# Side-chain replacements in a minibinder for a Rhodopirellula reverse transcriptase

A phenylalanine stood out from a helix of the target, beside a second aromatic ring and within a surface otherwise rich in arginine and lysine. The target was an RNA-directed DNA polymerase (reverse transcriptase) from Rhodopirellula, possibly a single domain of it, and the binder was a helical protein of 90 residues. All structures and outcomes described here were computed, and remain plausible predictions untested by experiment.

Target sequence: MDRFSCQRSLTCAGPLSTFRGQFHFKQRASEIFRKSRGVSMKSRLSEFRSYAMGWMGYFALDQVRTTFVTLDKWLRRRVRACYWKQWKKSKTRLKHLISLGVSYRVARGFAMSGKGAWRLSMTSGVQRALSIEYLTAEGLLNLEERWHSFAPLRRTA

Starting binder sequence: NDEIEDKAKDAKKDMKEILKELKKDGYPAVAKEQLGLYKEIVKSLKKILKEAKESDDDDDDDDLEDRSDDAQDMFKDYLTFMKNYHKQLN

Backbone model:
Amino acid sequence: MDRFSCQRSLTCAGPLSTFRGQFHFKQRASEIFRKSRGVSMKSRLSEFRSYAMGWMGYFALDQVRTTFVTLDKWLRRRVRACYWKQWKKSKTRLKHLISLGVSYRVARGFAMSGKGAWRLSMTSGVQRALSIEYLTAEGLLNLEERWHSFAPLRRTA
Amino acid sequence: NDEIEDKAKDAKKDMKEILKELKKDGYPAVAKEQLGLYKEIVKSLKKILKEAKESDDDDDDDDLEDRSDDAQDMFKDYLTFMKNYHKQLN
């Protein structure tokens, strides 16, 4: 009985709860940013912000910074793939890359690629064009920044 | 996707061994939580792959690759987590 005291049981099960929370987050984010949906990026980003704000309020207080850094990186790739898919045609993709500051020669190489949106979302060209700053300005919630906002509460607990 | 099914079978065997050790060591609540997590993950990943395969549009080849890679990455993360978790309990 003593080996299963509340503190021992909570200590042994804590990592399971942490992994479950991250898994549910990834499932929900994947649904929101599923490329085959007929929903605007603005609507998706709003839907995600609503979900993520609630999830962070439940999840963030007892988690470490690197959890959210990792989730942010995973999330940005998925969001970038979604933008790329919505642009659809090489001409539209070229236009957007140029408007986002990519040189014509580099932008043409990516826009004319035969690779799918998911594979291209990992490339440095797409990552530079669809920067963290651009995605934040479009309305993508930054999980690490949100996690930092809880720091005073974690210290006073 | 047959690779996820094979990895799920391997994970189930490993989990049964871990559950036996946890029950033997007097951690039945942890063993129950671990089994629940396994069932939830496998169910969710099978659902994702089923939905991806049922899409027949021309654009769905990239979506299928995306959903399959994502499911495989999530399951790989779970397997890595379980190995590390088991080491910490020992």

Each variant was made from the best design so far and compared with it.

## Aspartate in place of Glu33

The binder was altered by aspartate in place of Glu33, and its predicted grip on the target was greatly loosened. Glu33, in the binder's second helix, had formed a salt bridge with the target's Arg20. The variant could not be docked reliably. Aspartate carries the same charge on a shorter arm, so it may have lacked the reach.

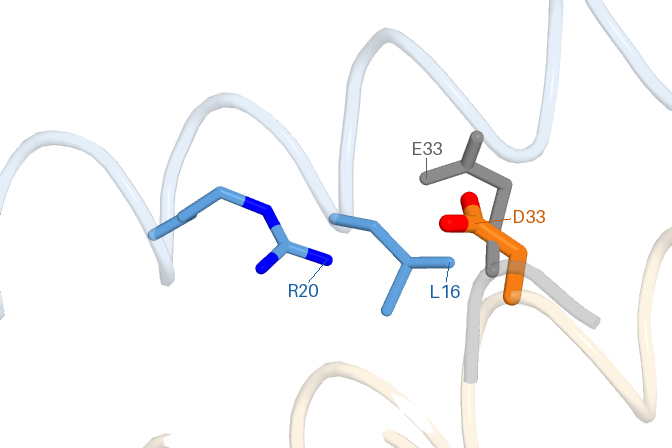
Aspartate in place of binder Glu33 near target Leu16 and Arg20, with the old side chain gray, the new one orange and target residues blue. Here and below, any dashes link polar atoms that lie close in one sampled model; only those that persist from model to model count as bonds in the text.

## Valine in place of Phe81

For valine in place of Phe81, the predicted verdict on binding was strongly unfavorable. From the binder's third helix, the ring had rested against the target's Pro15, Leu16 and Phe19. No convincing complex emerged with valine, which is hydrophobic but probably too small to cover this patch.

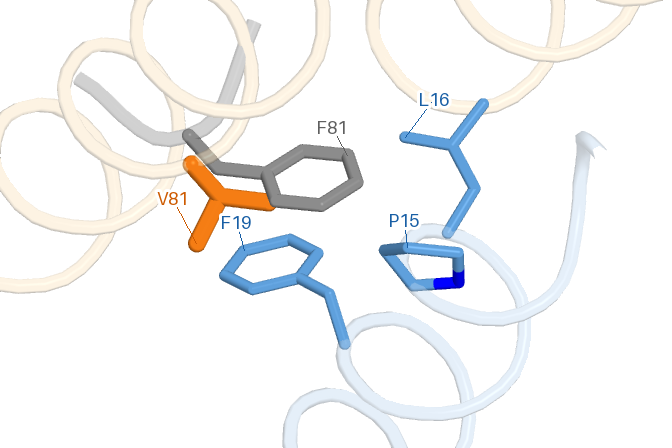
Valine in place of binder Phe81, with target Pro15, Leu16 and Phe19.

## Methionine in place of Ile41

The variant with methionine in place of Ile41 was predicted to bind worse. Isoleucine, in the second helix, lay against the target's Phe19 and Phe23, whereas methionine touched only Phe23. The binder's Glu40, Asp70 and Met74 also lost some packing. A flexible chain may have seated the helix less well than a compact, branched one.

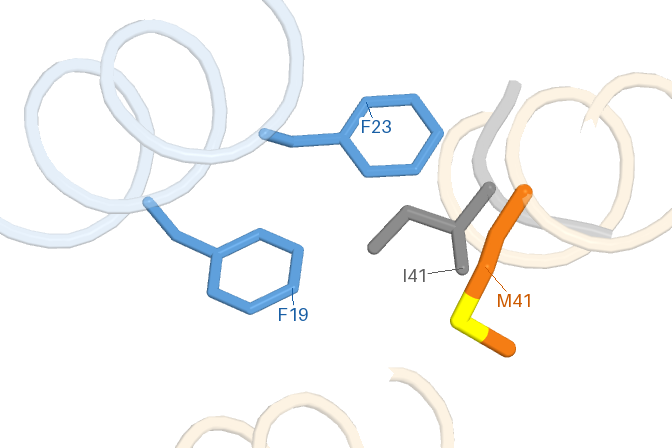
Methionine in place of binder Ile41, with target Phe19 and Phe23.

## Phenylalanine in place of Ile41

With phenylalanine in place of Ile41, predicted binding fell steeply. Isoleucine's fit against the target's Phe19 and Phe23 gave way to an uncertain binding arrangement. Aromatic rings often pack well together, but this one was perhaps too bulky for the space.

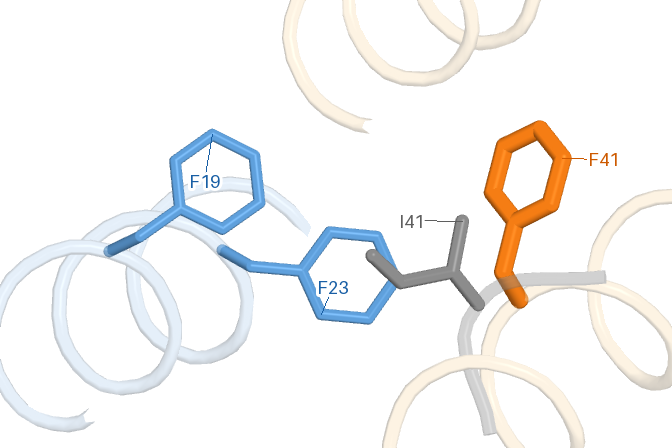
Phenylalanine in place of binder Ile41, with target Phe19 and Phe23.

## Histidine in place of Gln34

Histidine in place of the binder's Gln34 tightened the modelled grip. Glutamine, in the second helix, had only grazed the target's Leu16, while histidine settled against it, its flat ring presumably making a better cover for a nonpolar side chain. Elsewhere, the binder's Asp62 gained a salt bridge to target Lys85 and its Asp66 packed against target Lys35, although its Glu40 lost packing with target Arg20. His34 was carried forward.

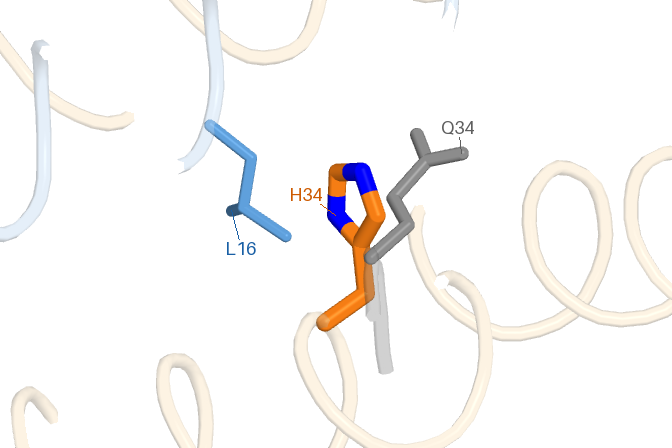
Histidine in place of binder Gln34, with target Leu16.

## Methionine in place of Ile41, with His34 present

For methionine in place of Ile41 in this new background, the computed verdict was unfavorable. Here isoleucine touched only the target's Phe23, while methionine reached Phe19 as well. The binder's Asp62 changed partners, and its Tyr27 and Glu40 lost packing with target Arg8 and His24, respectively. Since methionine fared worse with or without Phe19, that contact could not explain the results; side-chain shape seemed a likelier cause.

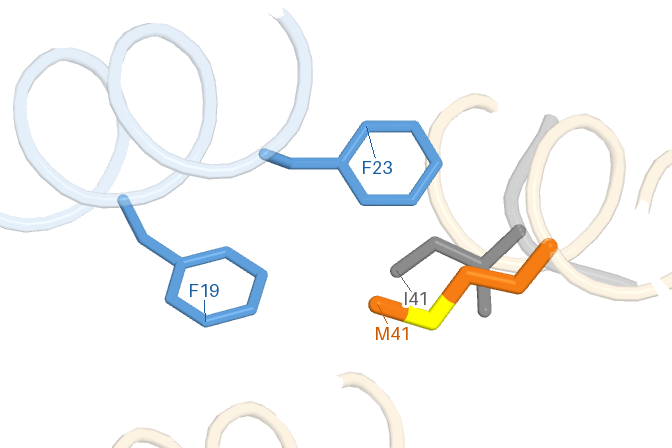
Methionine in place of binder Ile41 in the His34 design, with target Phe19 and Phe23.

## Isoleucine in place of Leu37

The variant with isoleucine in place of Leu37 was expected to bind far worse. Leucine had extended from the second helix onto the target's Phe19 and Arg20, but its isomer yielded no dependable complex. Isoleucine branches closer to the backbone, which may have spoiled the fit despite its equal size.

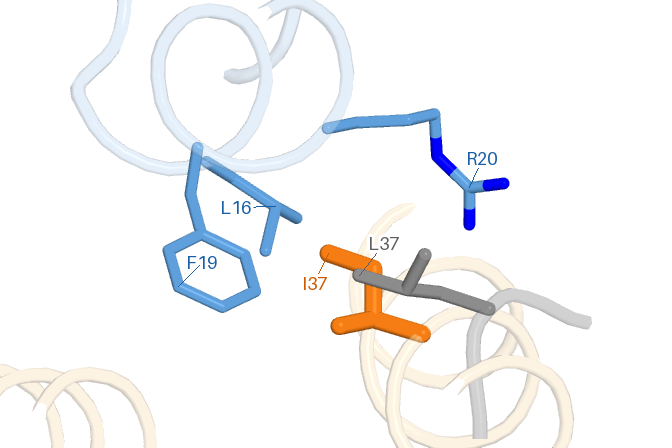
Isoleucine in place of binder Leu37, with target Leu16, Phe19 and Arg20.

## Serine in place of Glu40

With serine in place of Glu40, computed binding dropped sharply. This second-helix glutamate had made a salt bridge with the target's Arg20, and had both hydrogen-bonded to and packed against its His24. The variant's position on the target was uncertain. Short and uncharged, serine could probably take over neither role.

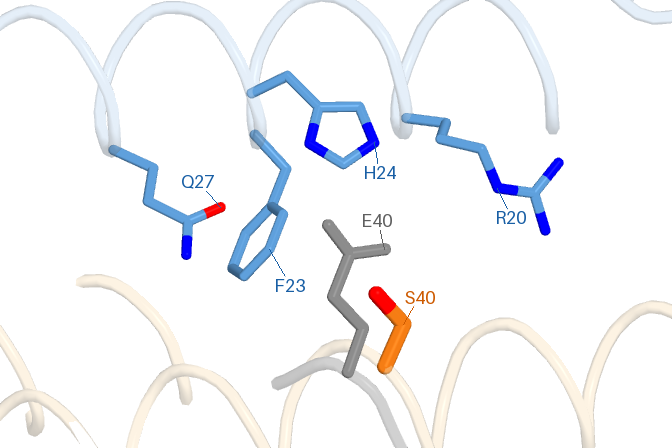
Serine in place of binder Glu40, with target Arg20, Phe23, His24 and Gln27.

## Glutamine in place of Leu22

The binder was given glutamine in place of Leu22, and its predicted hold weakened greatly. Neither residue at this first-helix position kept in touch with the target. A salt bridge between binder Asp66 and target Lys35 disappeared, but this hardly explained so large a decline. The leucine may have supported the binder's own fold.

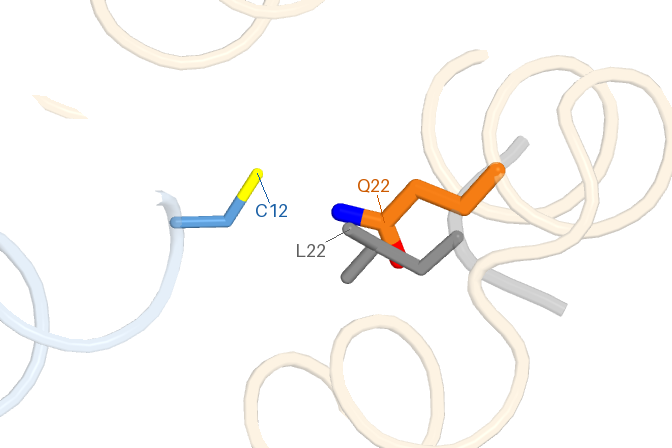
Glutamine in place of binder Leu22, with target Cys12.

## Glutamate in place of Asp70

For glutamate in place of Asp70, the modelled verdict was favorable. Aspartate, in the third helix, had hydrogen-bonded to the target's Ser30 and formed a closely packed salt bridge with its Arg78. Glutamate kept these interactions and also lay against target Trp118. The extra methylene apparently added packing without sacrificing the charge pair. Glu70 was carried forward alongside His34.

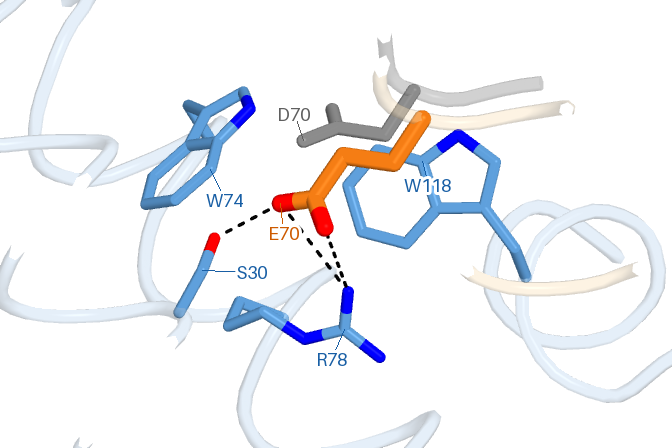
Glutamate in place of binder Asp70, with target Ser30, Trp74, Arg78 and Trp118.

## Tyrosine in place of Asp66

The variant with tyrosine in place of Asp66 was predicted to bind about as well. This third-helix aspartate had formed salt bridges with the target's Lys35 and Arg78 and a hydrogen bond to the backbone of its Trp118. Tyrosine packed against Trp118 instead, and the binder shifted. Its Asp57 and Asp62 gained contacts, while its Leu37, Leu45 and Glu70 lost some. Gains and losses seemingly balanced, and Asp66 was retained.

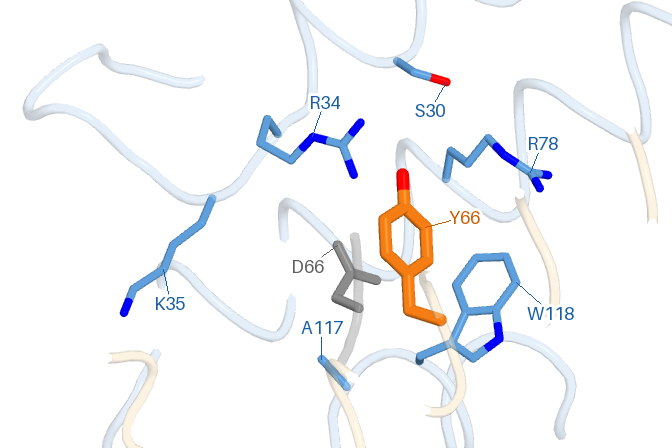
Tyrosine in place of binder Asp66, with target residues including Lys35, Arg78 and Trp118.

## Serine in place of Phe81

With serine in place of Phe81, expected binding went down steeply. The ring's cover over the target's Pro15, Leu16 and Phe19 was removed, and no credible complex formed in the model. Polar serine and nonpolar valine had fared alike, suggesting that the position needed a broad hydrophobic surface.

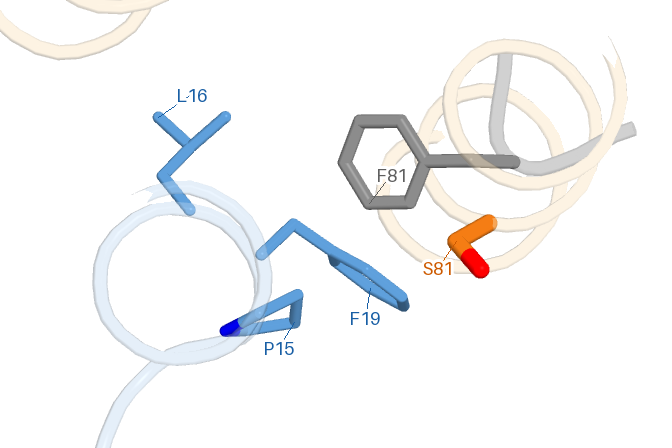
Serine in place of binder Phe81, with target Pro15, Leu16 and Phe19.

## Phenylalanine in place of Ile41, with His34 and Glu70 present

Phenylalanine in place of Ile41 loosened the computed grip of this design. Isoleucine had touched the target's Phe19 and Phe23, but the ring met only Phe23. The binder's Ser44 and Leu45 came away from Phe23, and its Glu70 lost the hydrogen bond to target Ser30. New contacts from binder Glu51 and Asp66 did not compensate. The larger side chain may have propped the helix away from the target.

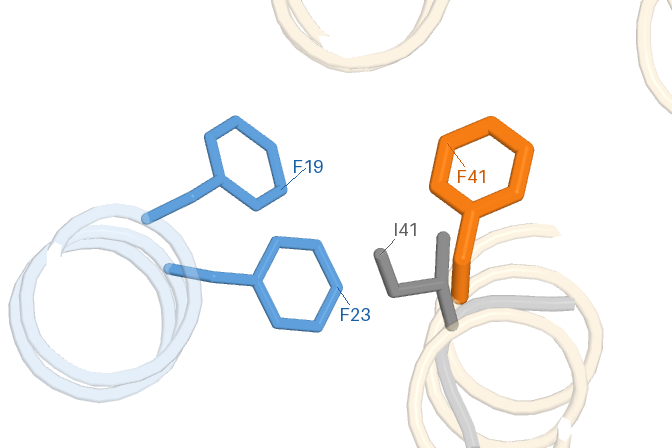
Phenylalanine in place of binder Ile41 in the His34 and Glu70 design, with target Phe19 and Phe23.

## Glutamine in place of Glu65

For glutamine in place of Glu65, the predicted verdict was neutral. By this stage the third-helix glutamate only brushed the target's Gly116, and glutamine had no lasting partner. The charge apparently contributed little here, and the replacement was not adopted.

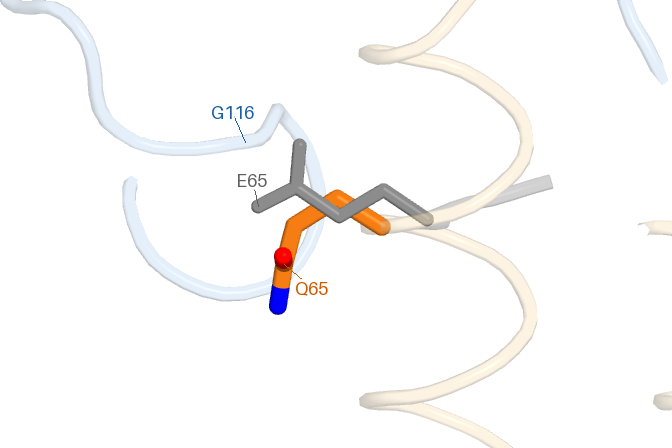
Glutamine in place of binder Glu65, with target Gly116.

## Glutamine in place of Asp25

The variant with glutamine in place of Asp25 was predicted to bind better. This first-helix aspartate had formed a salt bridge with the target's Arg8, whereas glutamine made no persistent contact, so the contacts did not explain the gain. Glutamine generally suits helices better than aspartate and may have steadied the binder. Gln25 was carried forward.

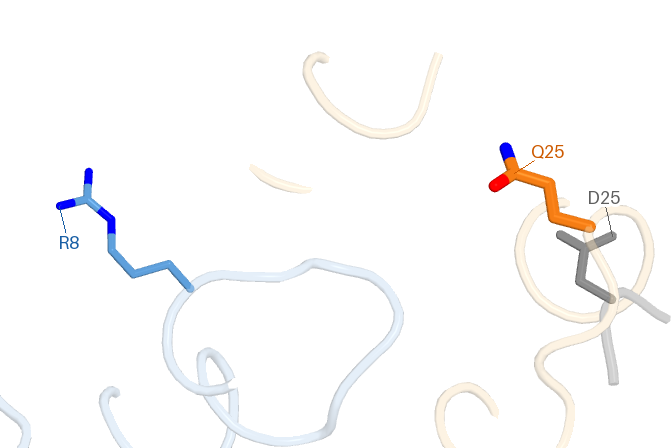
Glutamine in place of binder Asp25, with target Arg8.

## Proline in place of Arg67

With proline in place of Arg67, modelled binding went down. The third-helix arginine had lain near the like charge of the target's Arg34, while proline stayed clear of the target. The binder's Glu51 and Glu65 gained salt bridges, but its Leu45 left target Phe23 and its Asp66 left target Lys85 and Ala117. Proline lacks a backbone amide hydrogen, and distortion of the helix probably outweighed any relief of repulsion.

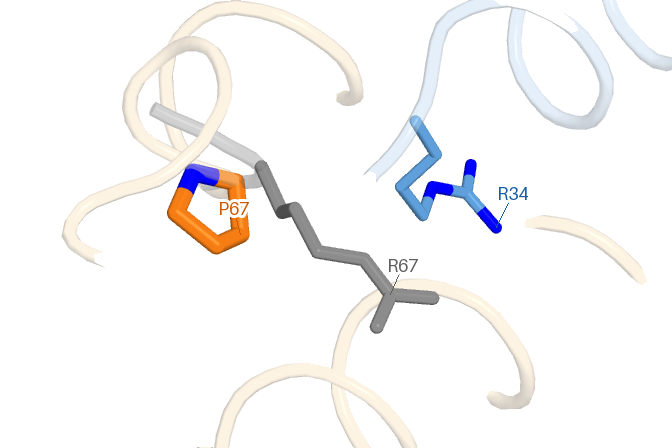
Proline in place of binder Arg67, with target Arg34.

## The resulting design

The best design overall combined Gln25, His34 and Glu70. It was predicted to bind far better than the starting binder, and its interface was modelled with confidence.

Final binder sequence: NDEIEDKAKDAKKDMKEILKELKKQGYPAVAKEHLGLYKEIVKSLKKILKEAKESDDDDDDDDLEDRSDEAQDMFKDYLTFMKNYHKQLN

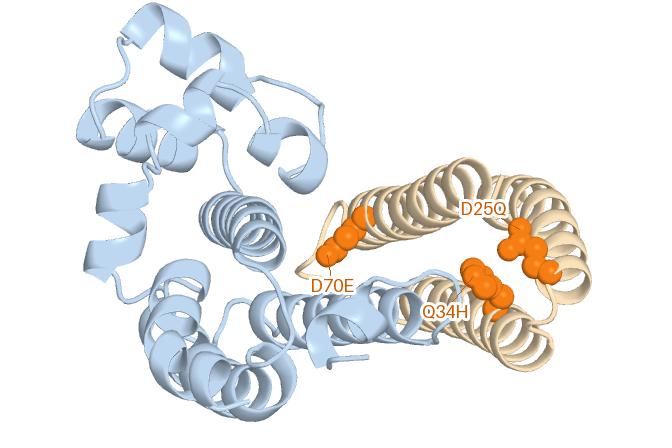
The whole final complex, with the target pale blue, the binder pale orange and the side chains that differ from the start as orange spheres.

## What the target wanted from a binder

The predictions favored closely fitted cover for the target's Pro15, Leu16, Phe19 and Phe23. On the binder, this meant a large aromatic ring at position 81, leucine at 37, isoleucine at 41 and histidine at 34. The binder's Leu45, Met74, Tyr78 and Tyr85 added packing, though they were never varied.

Around this patch, the models favored acidic side chains with sufficient reach: binder Glu40 for target Arg20 and His24, and binder Glu70 for target Ser30, Arg78 and Trp118. Glutamate was also preferred to aspartate at binder position 33, although its salt bridge was absent from the final model. Not every charge mattered, since binder positions 65 and 66 tolerated neutral replacements and position 25 did better with glutamine.

The predictions argued against shortening the binder's Glu33 or Glu40, shrinking its Phe81, moving the branch of its Leu37, or putting methionine or phenylalanine at its position 41. They also disfavored glutamine at binder position 22 and proline at 67, where the binder's own structure was probably at stake.